The target is an XRE-family HTH domain DNA-binding transcriptional regulator from Paenibacillaceae.

Target sequence: MNNNKNEKLISLRVVKGLSQDEAANLIGISRSMLAMMELGKRLGRYPTLKKVADFYGSTVEEIFYAQNAHVKRHKTKSA

Starting antibody Fv, numbered sequentially along each chain: VH: DVQLQESGPSLVKPSQTLSLTCSVTGDSISNNVNSWIRKFPGNRLEYMGYVDFNGITNYNPSLKSRISITRDTSKNQYYLDLNSVTTEDTATYYCANNGLKYWGQGTLVTVSA VL: DIVLTQSPATLSVTPGNSVSLSCRASQSVGNHLHWYQQKSHESPRLLIKYASTRLSGIPSRFSGSGSGTDFTLSINSVETEDFGMYFCQQDKASPWTFGGGTKLEIK

Folding the sequences together gives this model.
Amino acid sequence: MNNNKNEKLISLRVVKGLSQDEAANLIGISRSMLAMMELGKRLGRYPTLKKVADFYGSTVEEIFYAQNAHVKRHKTKSA
Amino acid sequence: DVQLQESGPSLVKPSQTLSLTCSVTGDSISNNVNSWIRKFPGNRLEYMGYVDFNGITNYNPSLKSRISITRDTSKNQYYLDLNSVTTEDTATYYCANNGLKYWGQGTLVTVSA
Amino acid sequence: DIVLTQSPATLSVTPGNSVSLSCRASQSVGNHLHWYQQKSHESPRLLIKYASTRLSGIPSRFSGSGSGTDFTLSINSVETEDFGMYFCQQDKASPWTFGGGTKLEIK
Repeated sequence: MNNNKNEKLISLRVVKGLSQDEAANLIGISRSMLAMMELGKRLGRYPTLKKVADFYGSTVEEIFYAQNAHVKRHKTKSA
Repeated sequence: DVQLQESGPSLVKPSQTLSLTCSVTGDSISNNVNSWIRKFPGNRLEYMGYVDFNGITNYNPSLKSRISITRDTSKNQYYLDLNSVTTEDTATYYCANNGLKYWGQGTLVTVSA
Repeated sequence: DIVLTQSPATLSVTPGNSVSLSCRASQSVGNHLHWYQQKSHESPRLLIKYASTRLSGIPSRFSGSGSGTDFTLSINSVETEDFGMYFCQQDKASPWTFGGGTKLEIK
């Protein structure tokens, strides 16, 4: 049973009491991009991933690749 | 309106477990990350930890061996258990959520023989 | 742990005057620094989030500034209801920590 949602990313936002609009504004990305990242439907380019990781004080690997890194290894370099 | 209310004993003996309840109205605890904070005599605040919307916890390392935060979503309540208390655990205990925007009124717990 | 050092510990002010409260972090917290007010026998009240964003319902005489390690809460033209404790708090790194507080009192 696969869950495409990025629950780590969602938890990092909710723990801070931020809406998607607020978090996206603070990170410097669009709300729609953050929403798609949280739903697991789009990764975006590395600079965008790094903005997100830096905002939360974490790493791109920890937020975006920890659960399914081996399954998506050949696709991790492109958005 | 979101409201939080702490409840539990006001006096606990050393070496016992301090157990508190936070009752939440106006929103589901499943929509939030739910926290405990305490304020010591002398106005020092300490963030104790949280339980998130998946039941995952994060604890202040200074308390990690003694603290447990749990929840009951059917009652819309979450709980603090602090084991092996000493007089140094005397404090006002607060529950809070929504990035520490909403706070309970606080409950003073005295640890005394 | 990130230590937040607030100064001064006590600030005496005549209503109508302006004050600034300092919070210094032992390492950078970026803009992940928040300000709370706590009056006697009340819960903390979130005033400013992310260094400078005032919450809805907070009077415009409150403002926040700074980033990294040095932060300021400014209160322009202090009113009698403003007296109480002020705390800074960081949520950049675990464990989340609070400053020791500044007591704002009537002169």

All structures and binding outcomes described here are computed predictions, and none has been measured.

## Light-chain K49Y/Y50A/K92R

In the starting design, light-chain framework residue K49 forms a salt bridge with target E22, Y50 in CDR-L2 lies against target L18, L26 and F55, and K92 in CDR-L3 hydrogen-bonds to the backbone of target D54. As far as predicted binding goes, K49Y/Y50A/K92R is detrimental, and the starting design remains the parent.

The mutant cannot be placed reliably on the target. Losing a charge pair and a large hydrophobic side chain could plausibly account for the decline, but the three mutations cannot be judged separately.

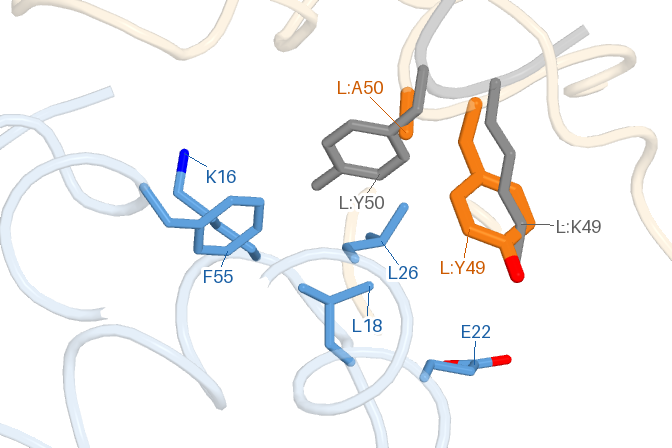
Light-chain K49Y and Y50A with target K16, L18, E22, L26 and F55; old side chains are gray, new ones orange and target residues blue. In every panel, a dashed line is a polar contact in that particular model; a bond that most other predictions lack is treated as absent in the text.

## Heavy-chain N98T

Heavy-chain N98, in CDR-H3, only grazes target G17. Changing it to threonine has no appreciable effect on predicted binding, and the parent is kept.

T98 is just as marginal a neighbour of G17, so the exchange of small polar residues probably has little to act on.

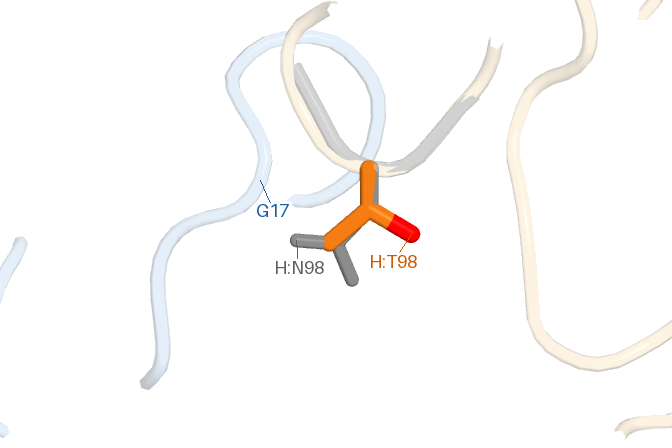
Heavy-chain N98T near target G17, with the old binder superposed on the new pose.

## Heavy-chain V33A/N54F with light-chain S52T

Heavy-chain V33 in CDR-H1 rests on target V14 and V15, and N54 in CDR-H2 hydrogen-bonds to target E7. Light-chain S52 in CDR-L2 has no persistent contact. The mutant combining V33A/N54F with S52T is predicted to bind better and becomes the parent.

A33 retains contact with V15 alone, F54 lies against E7, and T52 stays clear of the target. A ring covering the helix surface may be worth more than an exposed hydrogen bond, and alanine may ease the fit, although no mutation is isolated here.

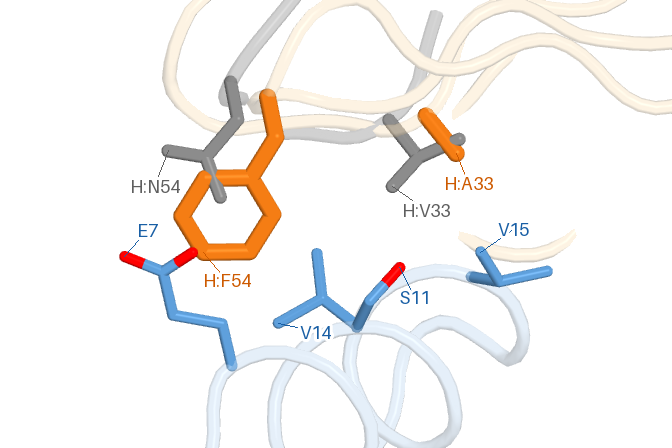
Heavy-chain N54F and V33A with target E7, S11, V14 and V15.

## Heavy-chain N58Y with light-chain Y50M

Heavy-chain N58 in CDR-H2 makes no lasting contact, whereas light-chain Y50 covers target L18, L26 and F55. When N58Y and Y50M are introduced into the parent, modelled binding improves, and both are carried forward.

Y58 also stays off the target, while M50 contacts L26 and F55. The pose shifts, bringing heavy-chain I56 against target E7 and light-chain H32 and D91 against target K16. Flexible methionine may let the surfaces settle together more closely, but an indirect contribution from Y58 cannot be excluded.

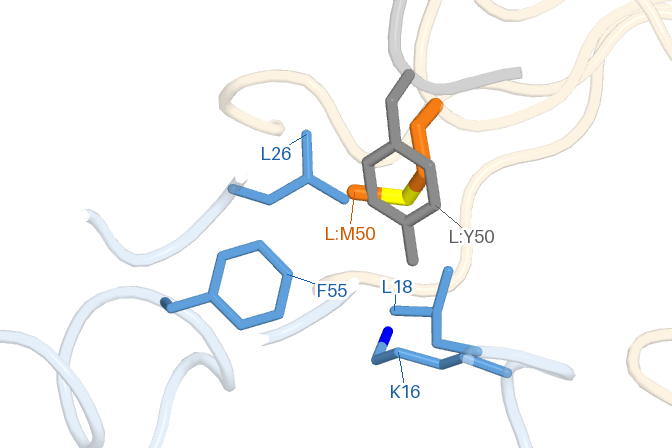
Light-chain Y50M with target K16, L18, L26 and F55.

## Heavy-chain F54Y

Heavy-chain F54 now lies across target E7 and I10. With F54Y, predicted binding stays put, and the parent retains phenylalanine.

Y54 keeps the E7 contact but not that with I10, and its hydroxyl gains no hydrogen bond to the target. Either aromatic ring appears to serve.

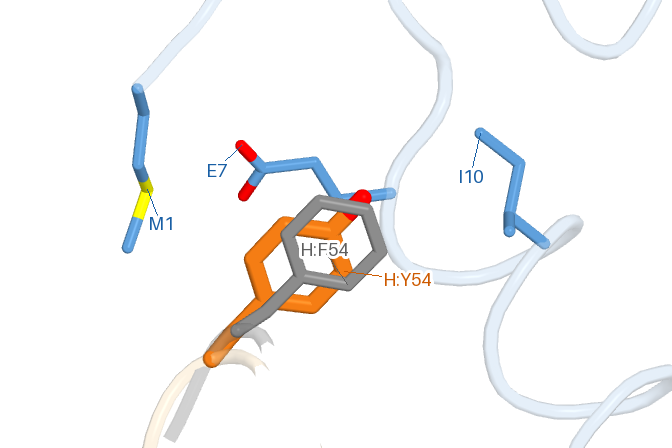
Heavy-chain F54Y with target M1, E7 and I10.

## Light-chain N31R

Light-chain N31, in CDR-L1, brushes target L26. In terms of computed binding, N31R is neutral and is not adopted.

R31 is equally peripheral, and heavy-chain F53 loses contact with target V14 at no evident cost. The new positive charge finds no partner on the target, which probably explains why it adds nothing.

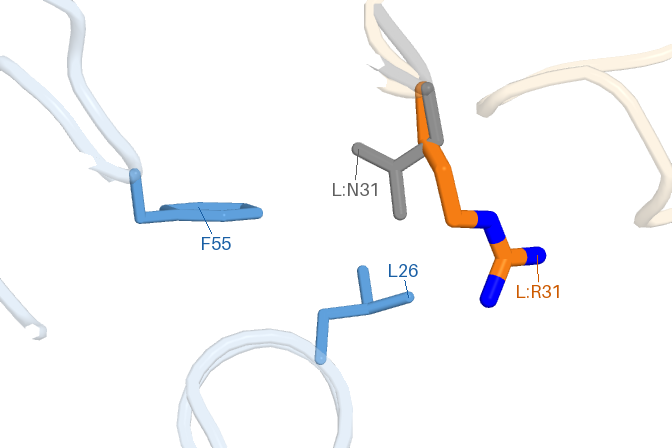
Light-chain N31R with target L26 and F55.

## Heavy-chain F54G with light-chain H32Q

Light-chain H32, in CDR-L1, lies against target K16 and F55, hydrogen-bonding to K16 and to the F55 backbone. Heavy-chain F54 covers target E7 and I10. They are changed together, through H32Q and F54G, and the predicted outcome is a decline, so the parent stands.

Q32 preserves the hydrogen bonds but no longer packs against K16, and G54 makes no stable contact. Nearby packing rearranges: light-chain M50 trades target F55 for L18, heavy-chain F53 reaches target S11, and heavy-chain I56 and light-chain D91 lose their packing. Removal of the F54 ring is a plausible cause, though glutamine may share the responsibility.

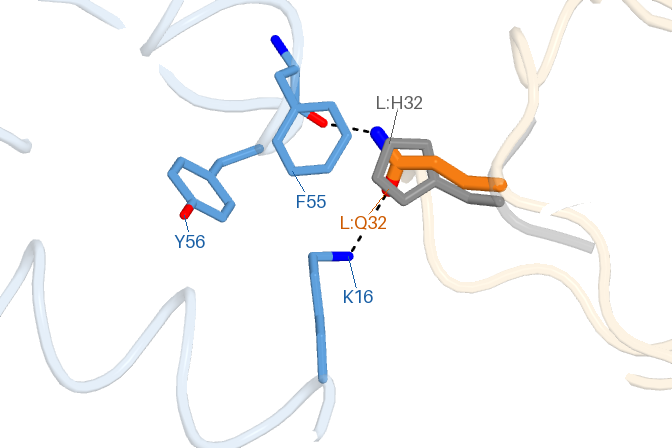
Light-chain H32Q with target K16, F55 and Y56.

## Light-chain H32F

H32F replaces the light-chain imidazole that bonds to target K16 and the F55 backbone with a nonpolar ring. This mutant is predicted to bind far worse and is discarded.

F32 contacts target K16, F55 and Y56, but cannot form the hydrogen bonds. Light-chain D91 also loses its salt bridge and packing with K16, and heavy-chain I56 leaves target E7. Wider hydrophobic contact seems a poor substitute for satisfying the polar groups at this site.

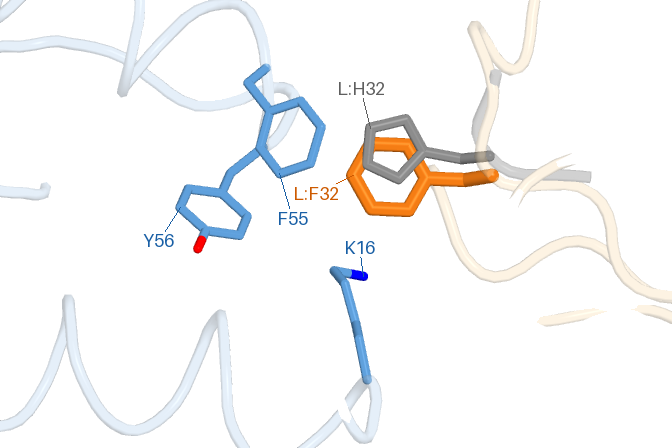
Light-chain H32F with target K16, F55 and Y56.

## Heavy-chain Y50L

Heavy-chain Y50, in CDR-H2, sits against target V15. When Y50L is introduced, modelled binding is weakened, and tyrosine is retained.

L50 still touches V15, but the pose shifts, and packing is lost between heavy-chain I56 and target E7 and between light-chain D91 and target K16. The broad ring may help seat the target helix, although the contacts alone do not settle the reason.

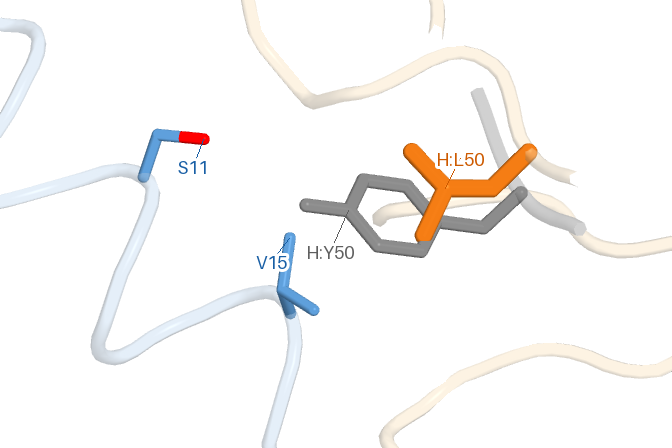
Heavy-chain Y50L with target S11 and V15.

## Light-chain H32W

H32W places a larger ring, with a hydrogen-bond donor of its own, where light-chain H32 engages target K16 and F55. Predicted binding goes down sharply, leaving the parent unchanged.

W32 keeps the bond to the F55 backbone and spreads over target K16, L18, F55 and Y56, but the hydrogen bond to K16 disappears. In the shifted pose, light-chain W96 reaches K16, while light-chain D91 loses its salt bridge, light-chain K92 releases the target D54 backbone and heavy-chain I56 leaves target E7. As with phenylalanine, a bulkier ring unable to accept a hydrogen bond from lysine appears to disrupt the polar network.

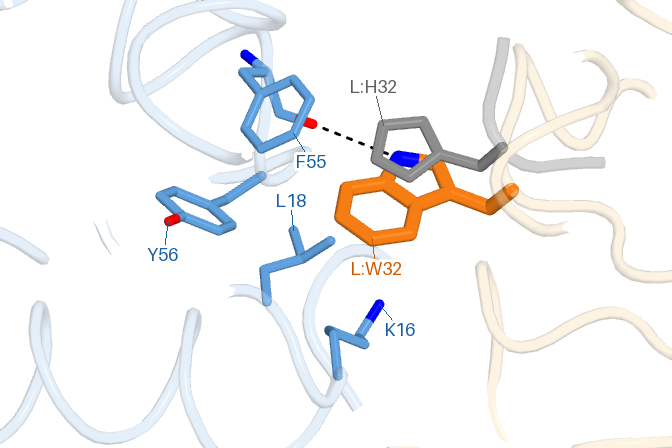
Light-chain H32W with target K16, L18, F55 and Y56.

## Heavy-chain N32R with light-chain D91N

Heavy-chain N32 in CDR-H1 skims target V14. Light-chain D91 in CDR-L3 holds target K16 through packing, a salt bridge and a backbone hydrogen bond. For predicted binding, N32R with D91N is neutral, and neither mutation is kept.

R32 remains marginal, while N91 keeps the backbone bond and replaces the salt bridge with a hydrogen bond. Unless the mutations offset each other, K16 seems to need a polar partner here more than a negative charge.

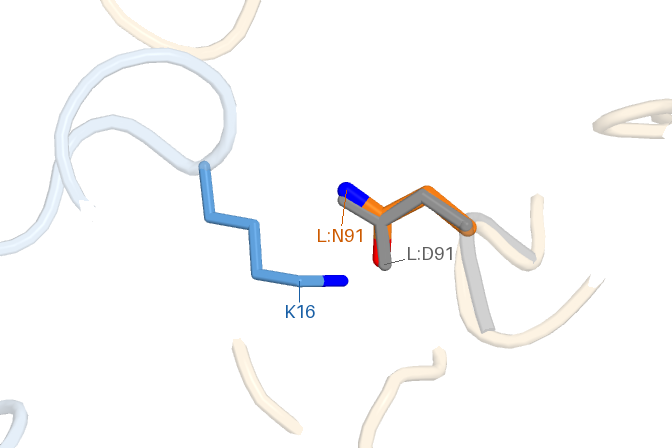
Light-chain D91N with target K16.

## Heavy-chain A33L with light-chain N31D/K49R

Heavy-chain A33 contacts target V15, light-chain N31 lies at the edge of target L26, and light-chain K49 pairs with target E22. The binder receives A33L and N31D/K49R, and the computed outcome is a large decline in binding. The parent is retained.

No dependable pose emerges. Leucine may crowd V15, aspartate may be unwelcome beside a hydrophobic patch, or arginine may fit poorly despite conserving the charge. These possibilities remain unresolved.

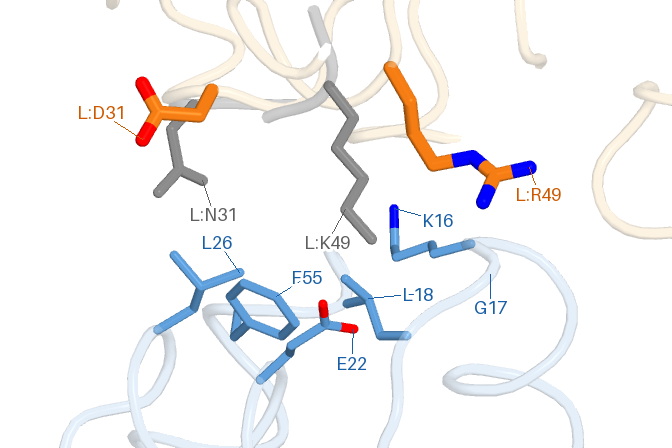
Light-chain K49R and N31D with target K16, G17, L18, E22, L26 and F55.

## Heavy-chain I56H with light-chain H32M

Heavy-chain I56, in CDR-H2, rests against target E7, while light-chain H32 bonds to target K16 and the F55 backbone. The mutant carrying I56H and H32M is expected to bind worse and is set aside.

H56 adds a hydrogen bond to E7. M32 contacts target K16, F55 and Y56 without hydrogen bonding, and light-chain D91 loses its packing on K16. The earlier single mutants make H32M the likelier cause, though it is not tested alone.

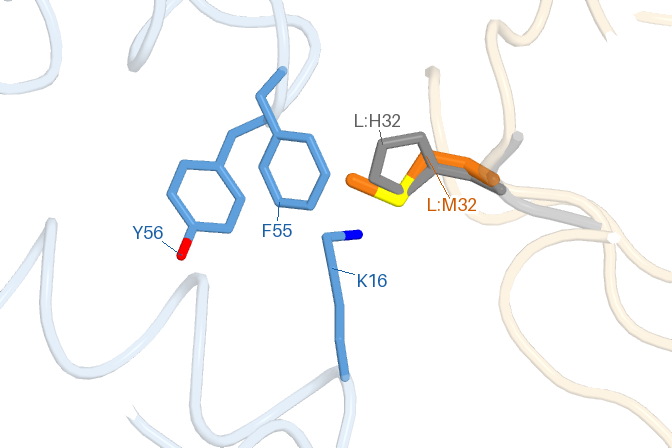
Light-chain H32M with target K16, F55 and Y56.

## Heavy-chain F53L

Heavy-chain F53, in CDR-H2, leans on target V14. When F53L is introduced, predicted binding improves, and this mutant becomes the parent.

L53 contacts both S11 and V14 of the target, and the pose shifts so that heavy-chain D52 and F54 also pack against S11. The smaller, branched side chain probably lets the loop sit closer to the helix. Packing of heavy-chain I56 on target E7 and light-chain D91 on target K16 is lost, so these contacts appear dispensable and are unlikely to explain the earlier declines by themselves.

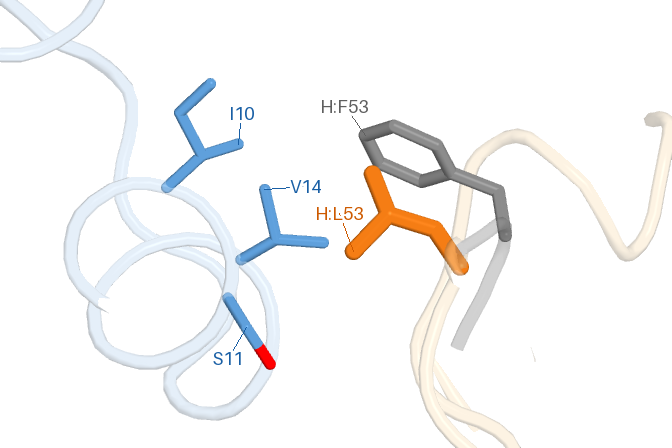
Heavy-chain F53L with target I10, S11 and V14.

## Heavy-chain G99W with light-chain K92R

Heavy-chain G99, in CDR-H3, lightly borders target V14 through G17. Light-chain K92 hydrogen-bonds to the backbone of target D54 and F55 and lies against G57. With G99W and K92R, modelled binding falls steeply, and neither is adopted.

W99 presses on target K16 and G17, while R92 keeps its D54 and G57 contacts but loses the bond to F55. The pose shifts, and heavy-chain D52 no longer packs against target S11. Tryptophan may be too large for the space glycine leaves, but K92R also appeared in an earlier weakened mutant and may contribute.

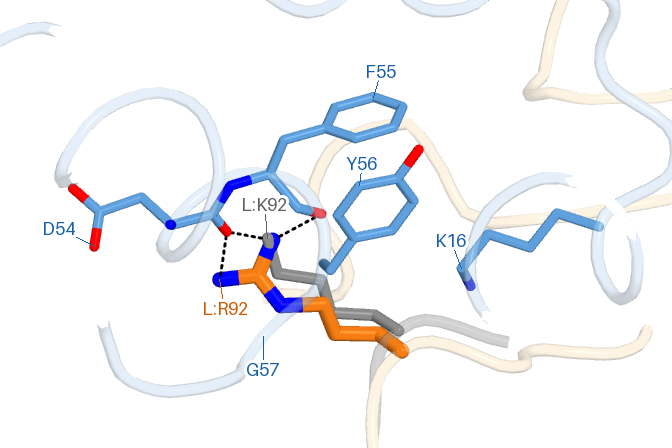
Light-chain K92R with target K16, D54, F55, Y56 and G57.

## Heavy-chain I56D

In the current parent, heavy-chain I56 contacts target H74, in a loop near the C-terminus. As far as predicted binding goes, I56D is neutral, and isoleucine stays.

The pose shifts and D56 lies near the like-charged target E7. The absence of a penalty is not explained by the contacts, although solvent could screen the repulsion.

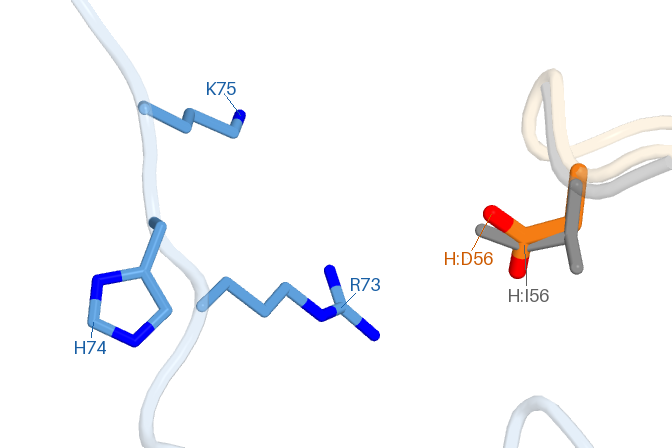
Heavy-chain I56D with target R73, H74 and K75.

## The final design and the target's preferences

The best design carries heavy-chain V33A/F53L/N54F/N58Y and light-chain Y50M/S52T. It is predicted to bind far better than the starting design, with a confidently modelled interface.

Final sequence: VH: DVQLQESGPSLVKPSQTLSLTCSVTGDSISNNANSWIRKFPGNRLEYMGYVDLFGITYYNPSLKSRISITRDTSKNQYYLDLNSVTTEDTATYYCANNGLKYWGQGTLVTVSA VL: DIVLTQSPATLSVTPGNSVSLSCRASQSVGNHLHWYQQKSHESPRLLIKMATTRLSGIPSRFSGSGSGTDFTLSINSVETEDFGMYFCQQDKASPWTFGGGTKLEIK

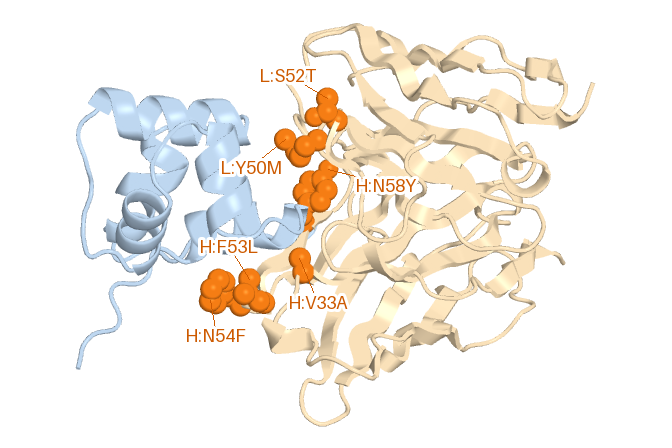
The final complex, with the target in pale blue, the binder in pale orange and side chains that differ from the start as orange spheres.

The predictions favor a compact polar environment for target K16 and the backbone of D54 and F55. Light-chain H32 is the clearest requirement, supported by a hydrogen-bonding residue at light-chain 91, where aspartate or asparagine appears to serve, and by light-chain K92.

Along the target helix from E7 to V15, they favor closely fitted, largely hydrophobic side chains: leucine at heavy-chain 53, an aromatic ring at 54 and tyrosine at 50, with heavy-chain D52 bonding to S11 and light-chain W96 against V15. Alanine at heavy-chain 33, methionine at light-chain 50 against target L26 and F55, and light-chain K49 opposite target E22 also belong to the favored design, though their individual contributions are unresolved.

The predictions argue most strongly against phenylalanine or tryptophan at light-chain 32, and also against leucine at heavy-chain 50. On evidence from combined mutants only, they discourage bulk at heavy-chain 33 and 99, loss of the side chain at heavy-chain 54, and replacement of light-chain K49 or K92. The single mutations at peripheral heavy-chain 56 and 98 and light-chain 31 are tolerated but offer no predicted gain.